# Nanobody swaps against an IstB-like ATP-binding domain

The target was an IstB-like ATP-binding domain-containing protein from Coriobacteriales.

Target sequence: MGRAEVVLLISKTGCGKSFLCQALGNAACSKLIPTRYLRLADVFDRLNRSRAFDAASYYSFIDDLKSVQLLILDDFLTTPIATQNAVDLFEILEGCNEKVATLIASQLEPHEWYLWIEGESMADSILGRVASAARRYDLDGPDMRRYFAKDMPEL

Starting nanobody, numbered sequentially: QVQLVETGGGLVQTGGSLRLSCKASGRTDNIYSMGWFRQAPGKERDFVAKIRVVFGETTYADSVKGRFTISRDNASNMVYLLMNNLKPEDTAVYYCAADVVYEGPSGGIYFEDYWGQGTQVTVSS

All structures and binding outcomes here came from computer predictions, not measurements.

## Trial 1: R27H

With R27H, the nanobody was predicted to bind about as well as the starting design, which stayed the template (the best design so far). Arg27 in CDR1 had only grazed the target's His111, and histidine made no lasting contact, so little seemed to depend on this side chain.

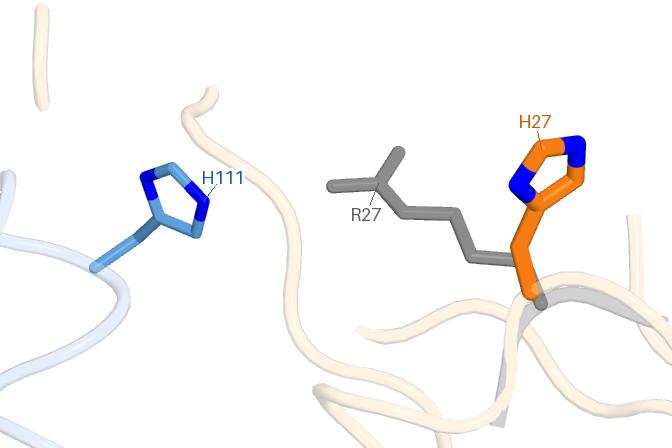
R27H near the target's His111, with the old side chain gray, the new one orange and target residues blue. These views use one predicted model apiece and draw its polar contacts as dashes; some don't hold up in repeat predictions, and the text doesn't count them.

## Trial 2: R52Y

When R52Y was introduced into the template, predicted binding declined. Arg52 in CDR2 had hydrogen-bonded to the backbone of the target's Leu115. The variant could not be placed reliably, but a rigid aromatic ring may have fitted poorly where a flexible chain had been.

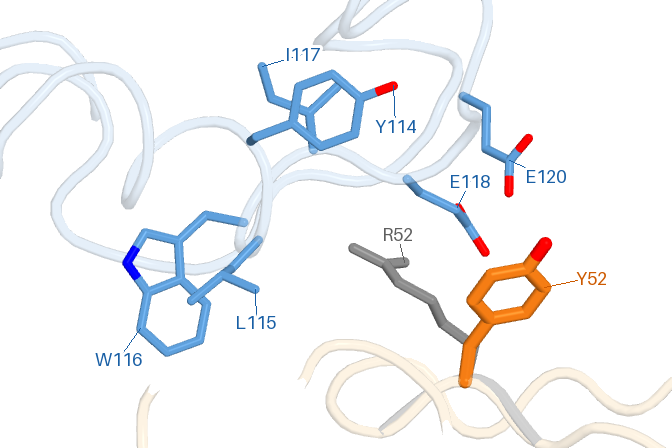
R52Y laid onto the template's pose, beside target residues Tyr114 to Glu118 and Glu120.

## Trial 3: D29R/G107T/F111Y

With the template as the baseline, D29R/G107T/F111Y lowered predicted affinity. Asp29 in CDR1 had brushed the target's Leu115. In CDR3, Gly107 had no stable contact and Phe111 lay against the target's Tyr114. No dependable pose emerged, so the charge reversal, the branched threonine and the added ring hydroxyl all remained suspects.

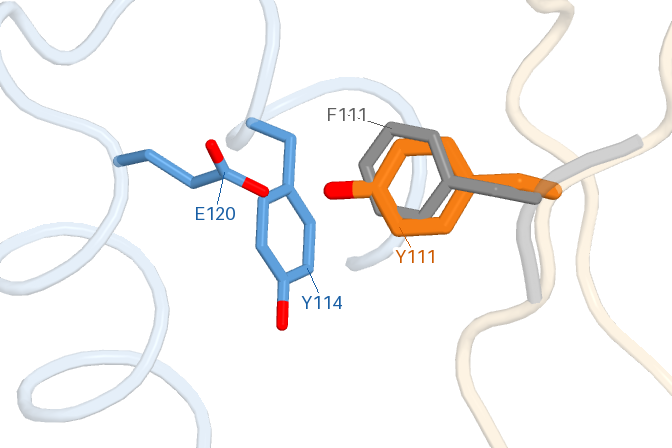
F111Y with the target's Tyr114 and Glu120.

## Trial 4: V101M/G107M

The computed affinity of V101M/G107M trailed the template's. Val101 in CDR3 had rested on the target's Leu115, while Gly107 offered no side chain. Two long methionines might have crowded the loop, though the binding geometry was too uncertain to tell.

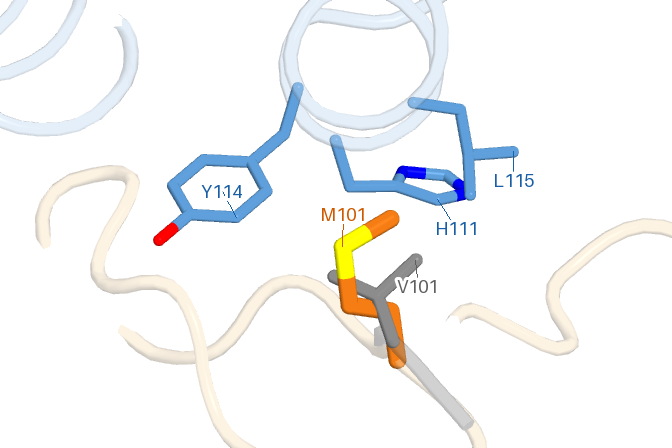
V101M with the target's His111, Tyr114 and Leu115.

## Trial 5: R52I

The R52I variant was predicted to bind far less tightly than the template, and its position on the target was unclear. Isoleucine's side chain cannot reproduce Arg52's hydrogen bond to the target's Leu115 backbone. Its branching right beside the main chain may also have suited this position poorly.

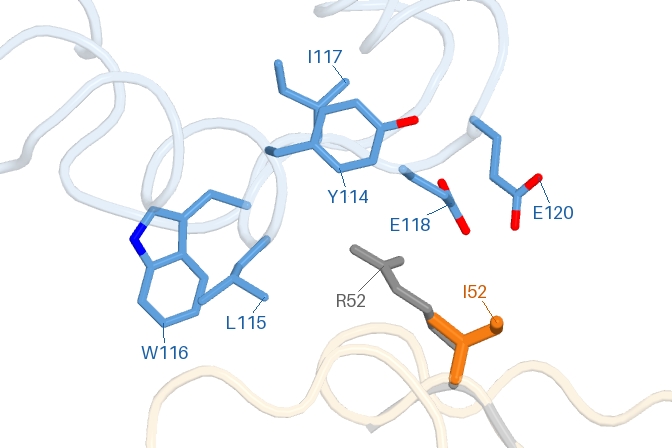
R52I laid onto the template's pose, beside target residues Tyr114 to Glu118 and Glu120.

## Trial 6: Y32P/V101H

When Y32P/V101H was applied, predicted binding weakened. Tyr32 in CDR1 had covered the target's Tyr114 and Leu115, with Val101 also touching Leu115. Removing a ring and adding a polar histidine plausibly disrupted this hydrophobic patch, but no reliable pose showed which swap mattered.

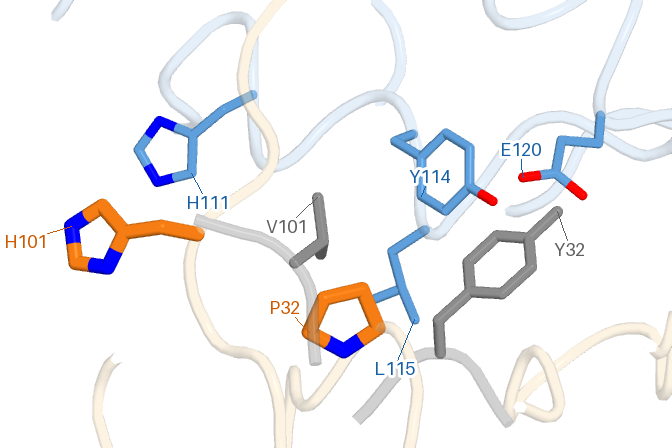
Y32P/V101H with the target's His111, Tyr114, Leu115 and Glu120.

## Trial 7: N30S/Y32R/F111A

With N30S/Y32R/F111A, the nanobody was expected to bind worse. Asn30 in CDR1 had only skimmed the target's Leu115, but Tyr32 and Phe111 had both pressed against its Tyr114. Losing both rings was a likely cause, although the swaps came together and left no trustworthy pose.

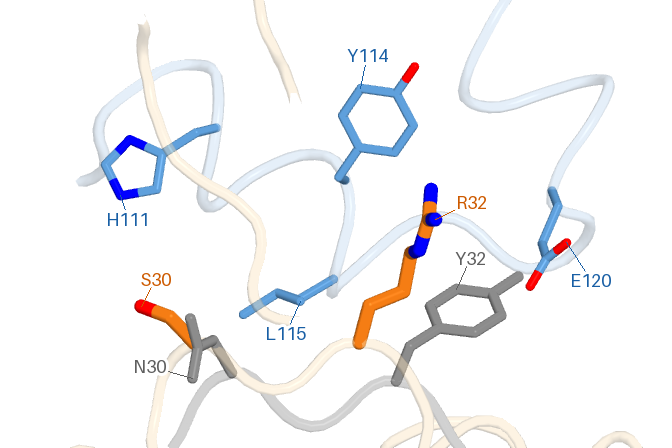
Y32R and N30S with the target's His111, Tyr114, Leu115 and Glu120.

## Trial 8: G107N

When G107N was introduced, predicted binding improved, and this became the template. Where glycine had made no steady contact, Asn107 packed against the target's Pro110 and Ala131 and hydrogen-bonded to its Ala131 backbone and Arg136. A compact amide can both donate and accept hydrogen bonds, which probably suited this partly polar site.

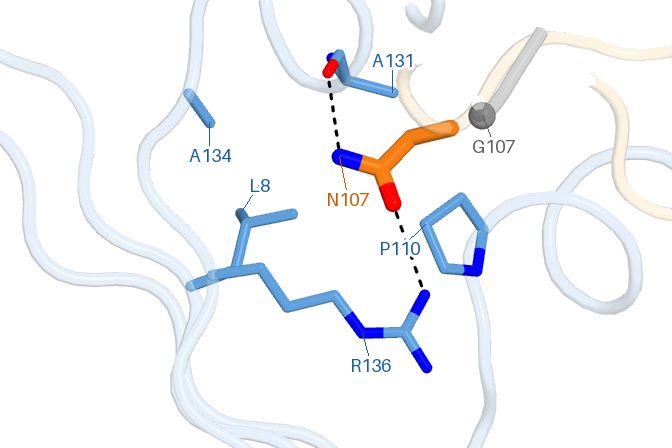
G107N with the target's Leu8, Pro110, Ala131, Ala134 and Arg136.

## Trial 9: F55V

Against the new template, F55V sharply lowered predicted affinity. Phe55 in CDR2 had spanned the target's Pro80, Ile81, Trp116, Ile117 and Glu118. The variant had no well-defined pose, and valine was presumably too small to cover that surface.

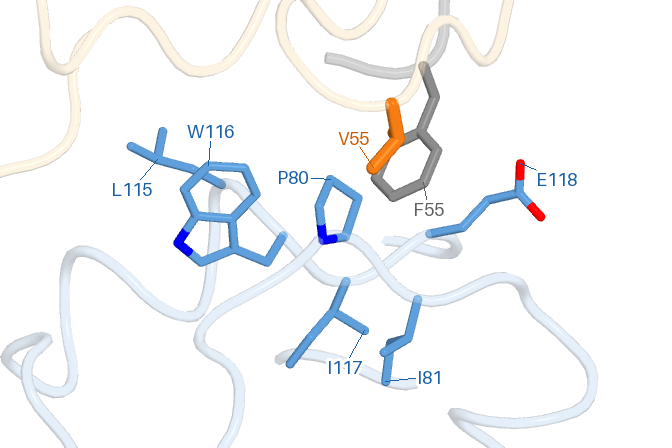
F55V with the target's Pro80, Ile81 and Leu115 to Glu118.

## Trial 10: I31T/E103R/N107L

The predicted affinity of I31T/E103R/N107L fell far short of the template's. Ile31 in CDR1 had made only glancing contact with the target's Leu115. Glu103 in CDR3 had formed a salt bridge with the target's Arg136, which an arginine would tend to repel, and leucine lacked Asn107's hydrogen-bonding amide. Either CDR3 swap could have hurt, but the placement was too doubtful to say.

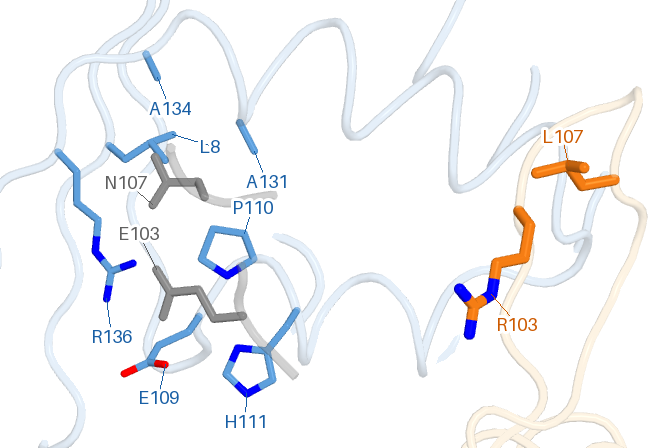
N107L and E103R laid onto the template's pose, near the target's Glu109, Pro110, His111, Ala131 and Arg136.

## Trial 11: E57T/V101P

The E57T/V101P variant was predicted to bind more tightly and became the template. Glu57 in CDR2 had no steady partner, whereas Thr57 hydrogen-bonded to the target's Glu118, an acid that glutamate would tend to repel. Pro101 kept valine's contact with the target's Leu115 and added His111, perhaps also stiffening CDR3. Neither swap was isolated.

Elsewhere, the binder's Arg52 gained hydrogen bonds to the target's Ile117 and Glu118 backbone, and Asn30 settled on Leu115. Phe55 lost the target's Ile81, and Asn107 lost Pro110 and its bond to Ala131.

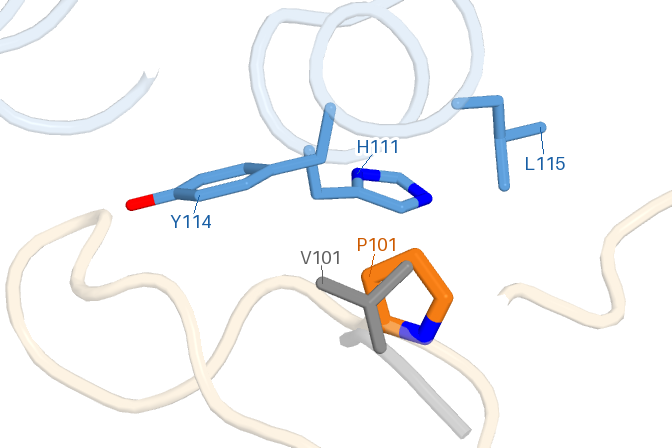
V101P with the target's His111, Tyr114 and Leu115.

## Trial 12: E103T

When E103T was applied, predicted binding strengthened, and the swap was carried forward. Glu103 had touched the target's His111 and paired with Arg136, but it also sat near the target's negatively charged Glu109. Thr103 packed on the target's Pro110 and hydrogen-bonded with both the side chain and backbone of His111, while the binder's Asn107 regained Pro110. Less repulsion and a closer polar fit apparently outweighed the lost salt bridge.

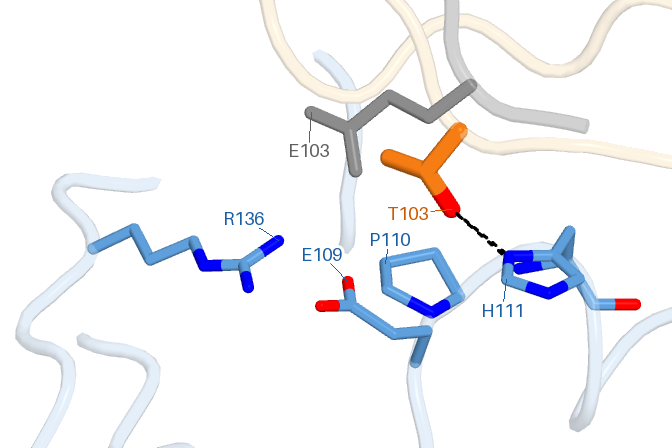
E103T with the target's Glu109, Pro110, His111 and Arg136.

## Trial 13: F55L

With F55L, the nanobody was predicted to bind far worse. Of Phe55's target partners (Pro80, Trp116, Ile117 and Glu118), leucine retained only Glu118, and the neighboring Val54 also came off Pro80. Hydrophobicity alone did not seem to replace a broad, flat ring.

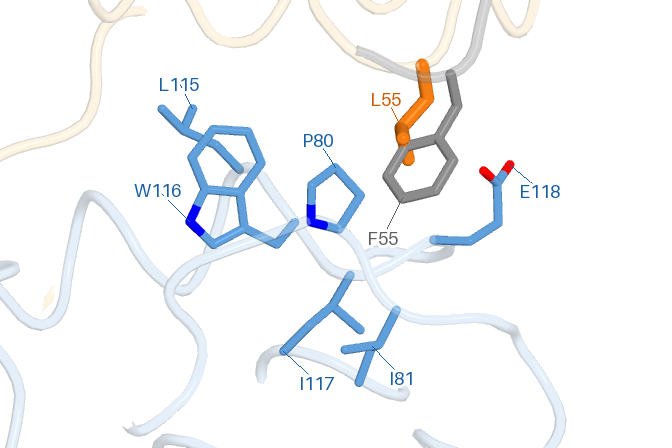
F55L with the target's Pro80, Ile81 and Leu115 to Glu118.

## Trial 14: F111L

When F111L was introduced, modelled binding declined. Leucine still touched the target's Tyr114, as phenylalanine had, and the binder's Pro101 joined it there. However, Thr103 lost its packing on the target's Pro110 and its backbone-mediated hydrogen bonds with His111. The cost may have come from a shift elsewhere in CDR3.

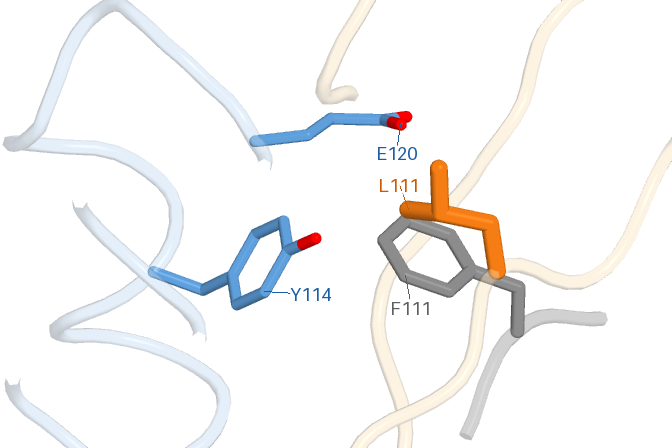
F111L with the target's Tyr114 and Glu120.

## Trial 15: N30F/F111L

Relative to the template, N30F/F111L lowered predicted affinity. Asn30 had packed on the target's Leu115, whereas Phe30 lay against the acidic Glu112, an unpromising partner for a nonpolar ring. Leu111 kept Tyr114, and Thr103 lost the same contacts as in trial 14. Since F111L had already hurt alone, the decline could not be pinned on N30F.

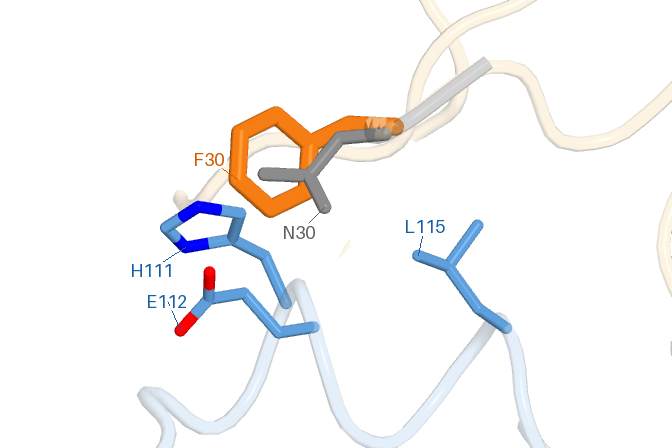
N30F with the target's His111, Glu112 and Leu115.

## Trial 16: F55I

The computed affinity of F55I trailed the template's by a wide margin, with no convincing pose. Like valine and leucine, isoleucine probably could not match Phe55's reach across the target's Pro80 and Trp116 to Glu118.

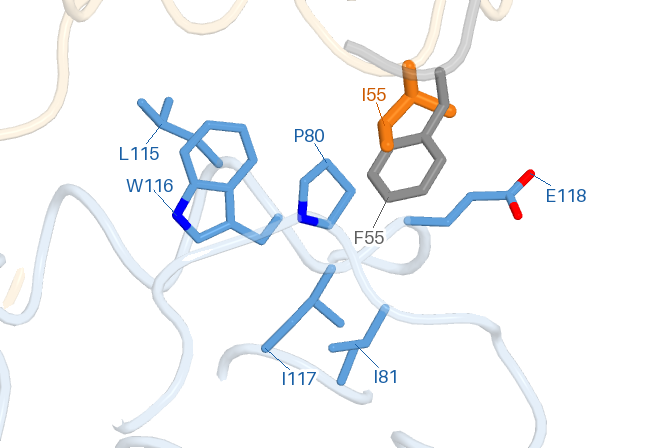
F55I with the target's Pro80, Ile81 and Leu115 to Glu118.

## Trial 17: R52L/D99R/F111L

The R52L/D99R/F111L variant was predicted to bind more tightly and became the template. Asp99 in CDR3 had no stable contact, but Arg99 formed a salt bridge with the target's Glu120. Leu52 gave up arginine's hydrogen bonds to the target's Leu115 and Ile117 backbone and only brushed Glu118 and Gly119. The binder's Tyr32 now hydrogen-bonded to the backbone of Ile117 and Gly119, and Leu111 stayed on the target's Tyr114.

Because F111L had been unfavorable alone, the new charge pair and Tyr32's bonds were plausible sources of the gain, though no swap could take sole credit. Arg52 was evidently replaceable in this setting.

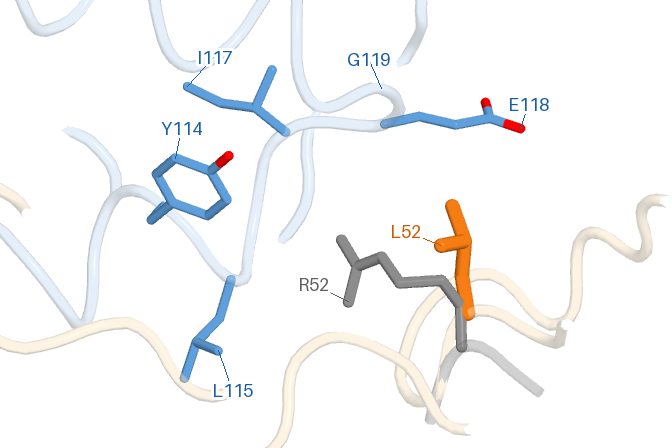
R52L with the target's Tyr114, Leu115, Ile117, Glu118 and Gly119.

## The resulting design

The best design carried R52L/E57T/D99R/V101P/E103T/G107N/F111L. It had a confidently modelled interface and was predicted to bind far better than the starting nanobody.

Final sequence: QVQLVETGGGLVQTGGSLRLSCKASGRTDNIYSMGWFRQAPGKERDFVAKILVVFGTTTYADSVKGRFTISRDNASNMVYLLMNNLKPEDTAVYYCAARVPYTGPSNGIYLEDYWGQGTQVTVSS

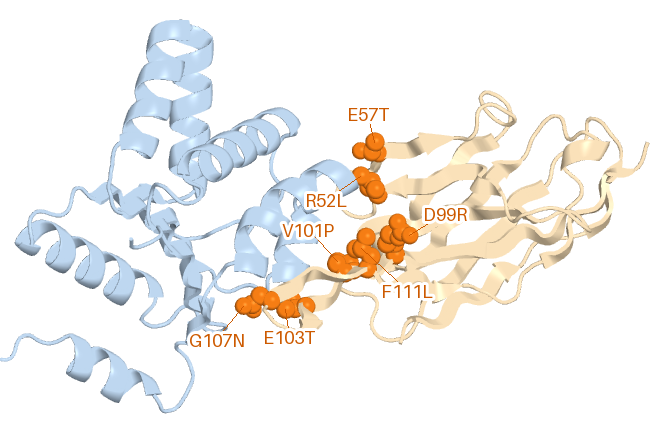
The whole final complex, with the target pale blue, the binder pale orange and side chains differing from the start as orange spheres.

## What this target wants

The predictions favored hydrophobic cover over the target's helix from Pro110 to Trp116, supplied by the binder's Tyr32, Pro101, Ile109 and Leu111, with Val54 and Phe55 extending it to Pro80. The clearest preference was for phenylalanine's ring at 55, where valine, leucine and isoleucine were all predicted to bind far worse.

Around that core, they favored small, neutral hydrogen-bonding side chains: Thr103 at the target's His111, Asn107 at Arg136 and, with less direct evidence, Thr57 at Glu118. A positive charge at binder position 99 appeared to suit the target's Glu120.

They argued against acids facing the target's Glu109 or Glu118, against tyrosine or isoleucine at binder position 52 and, more tentatively, against removing Tyr32. Leucine at binder positions 52 and 111 was favored only together and alongside Arg99, so those three are best kept as a set.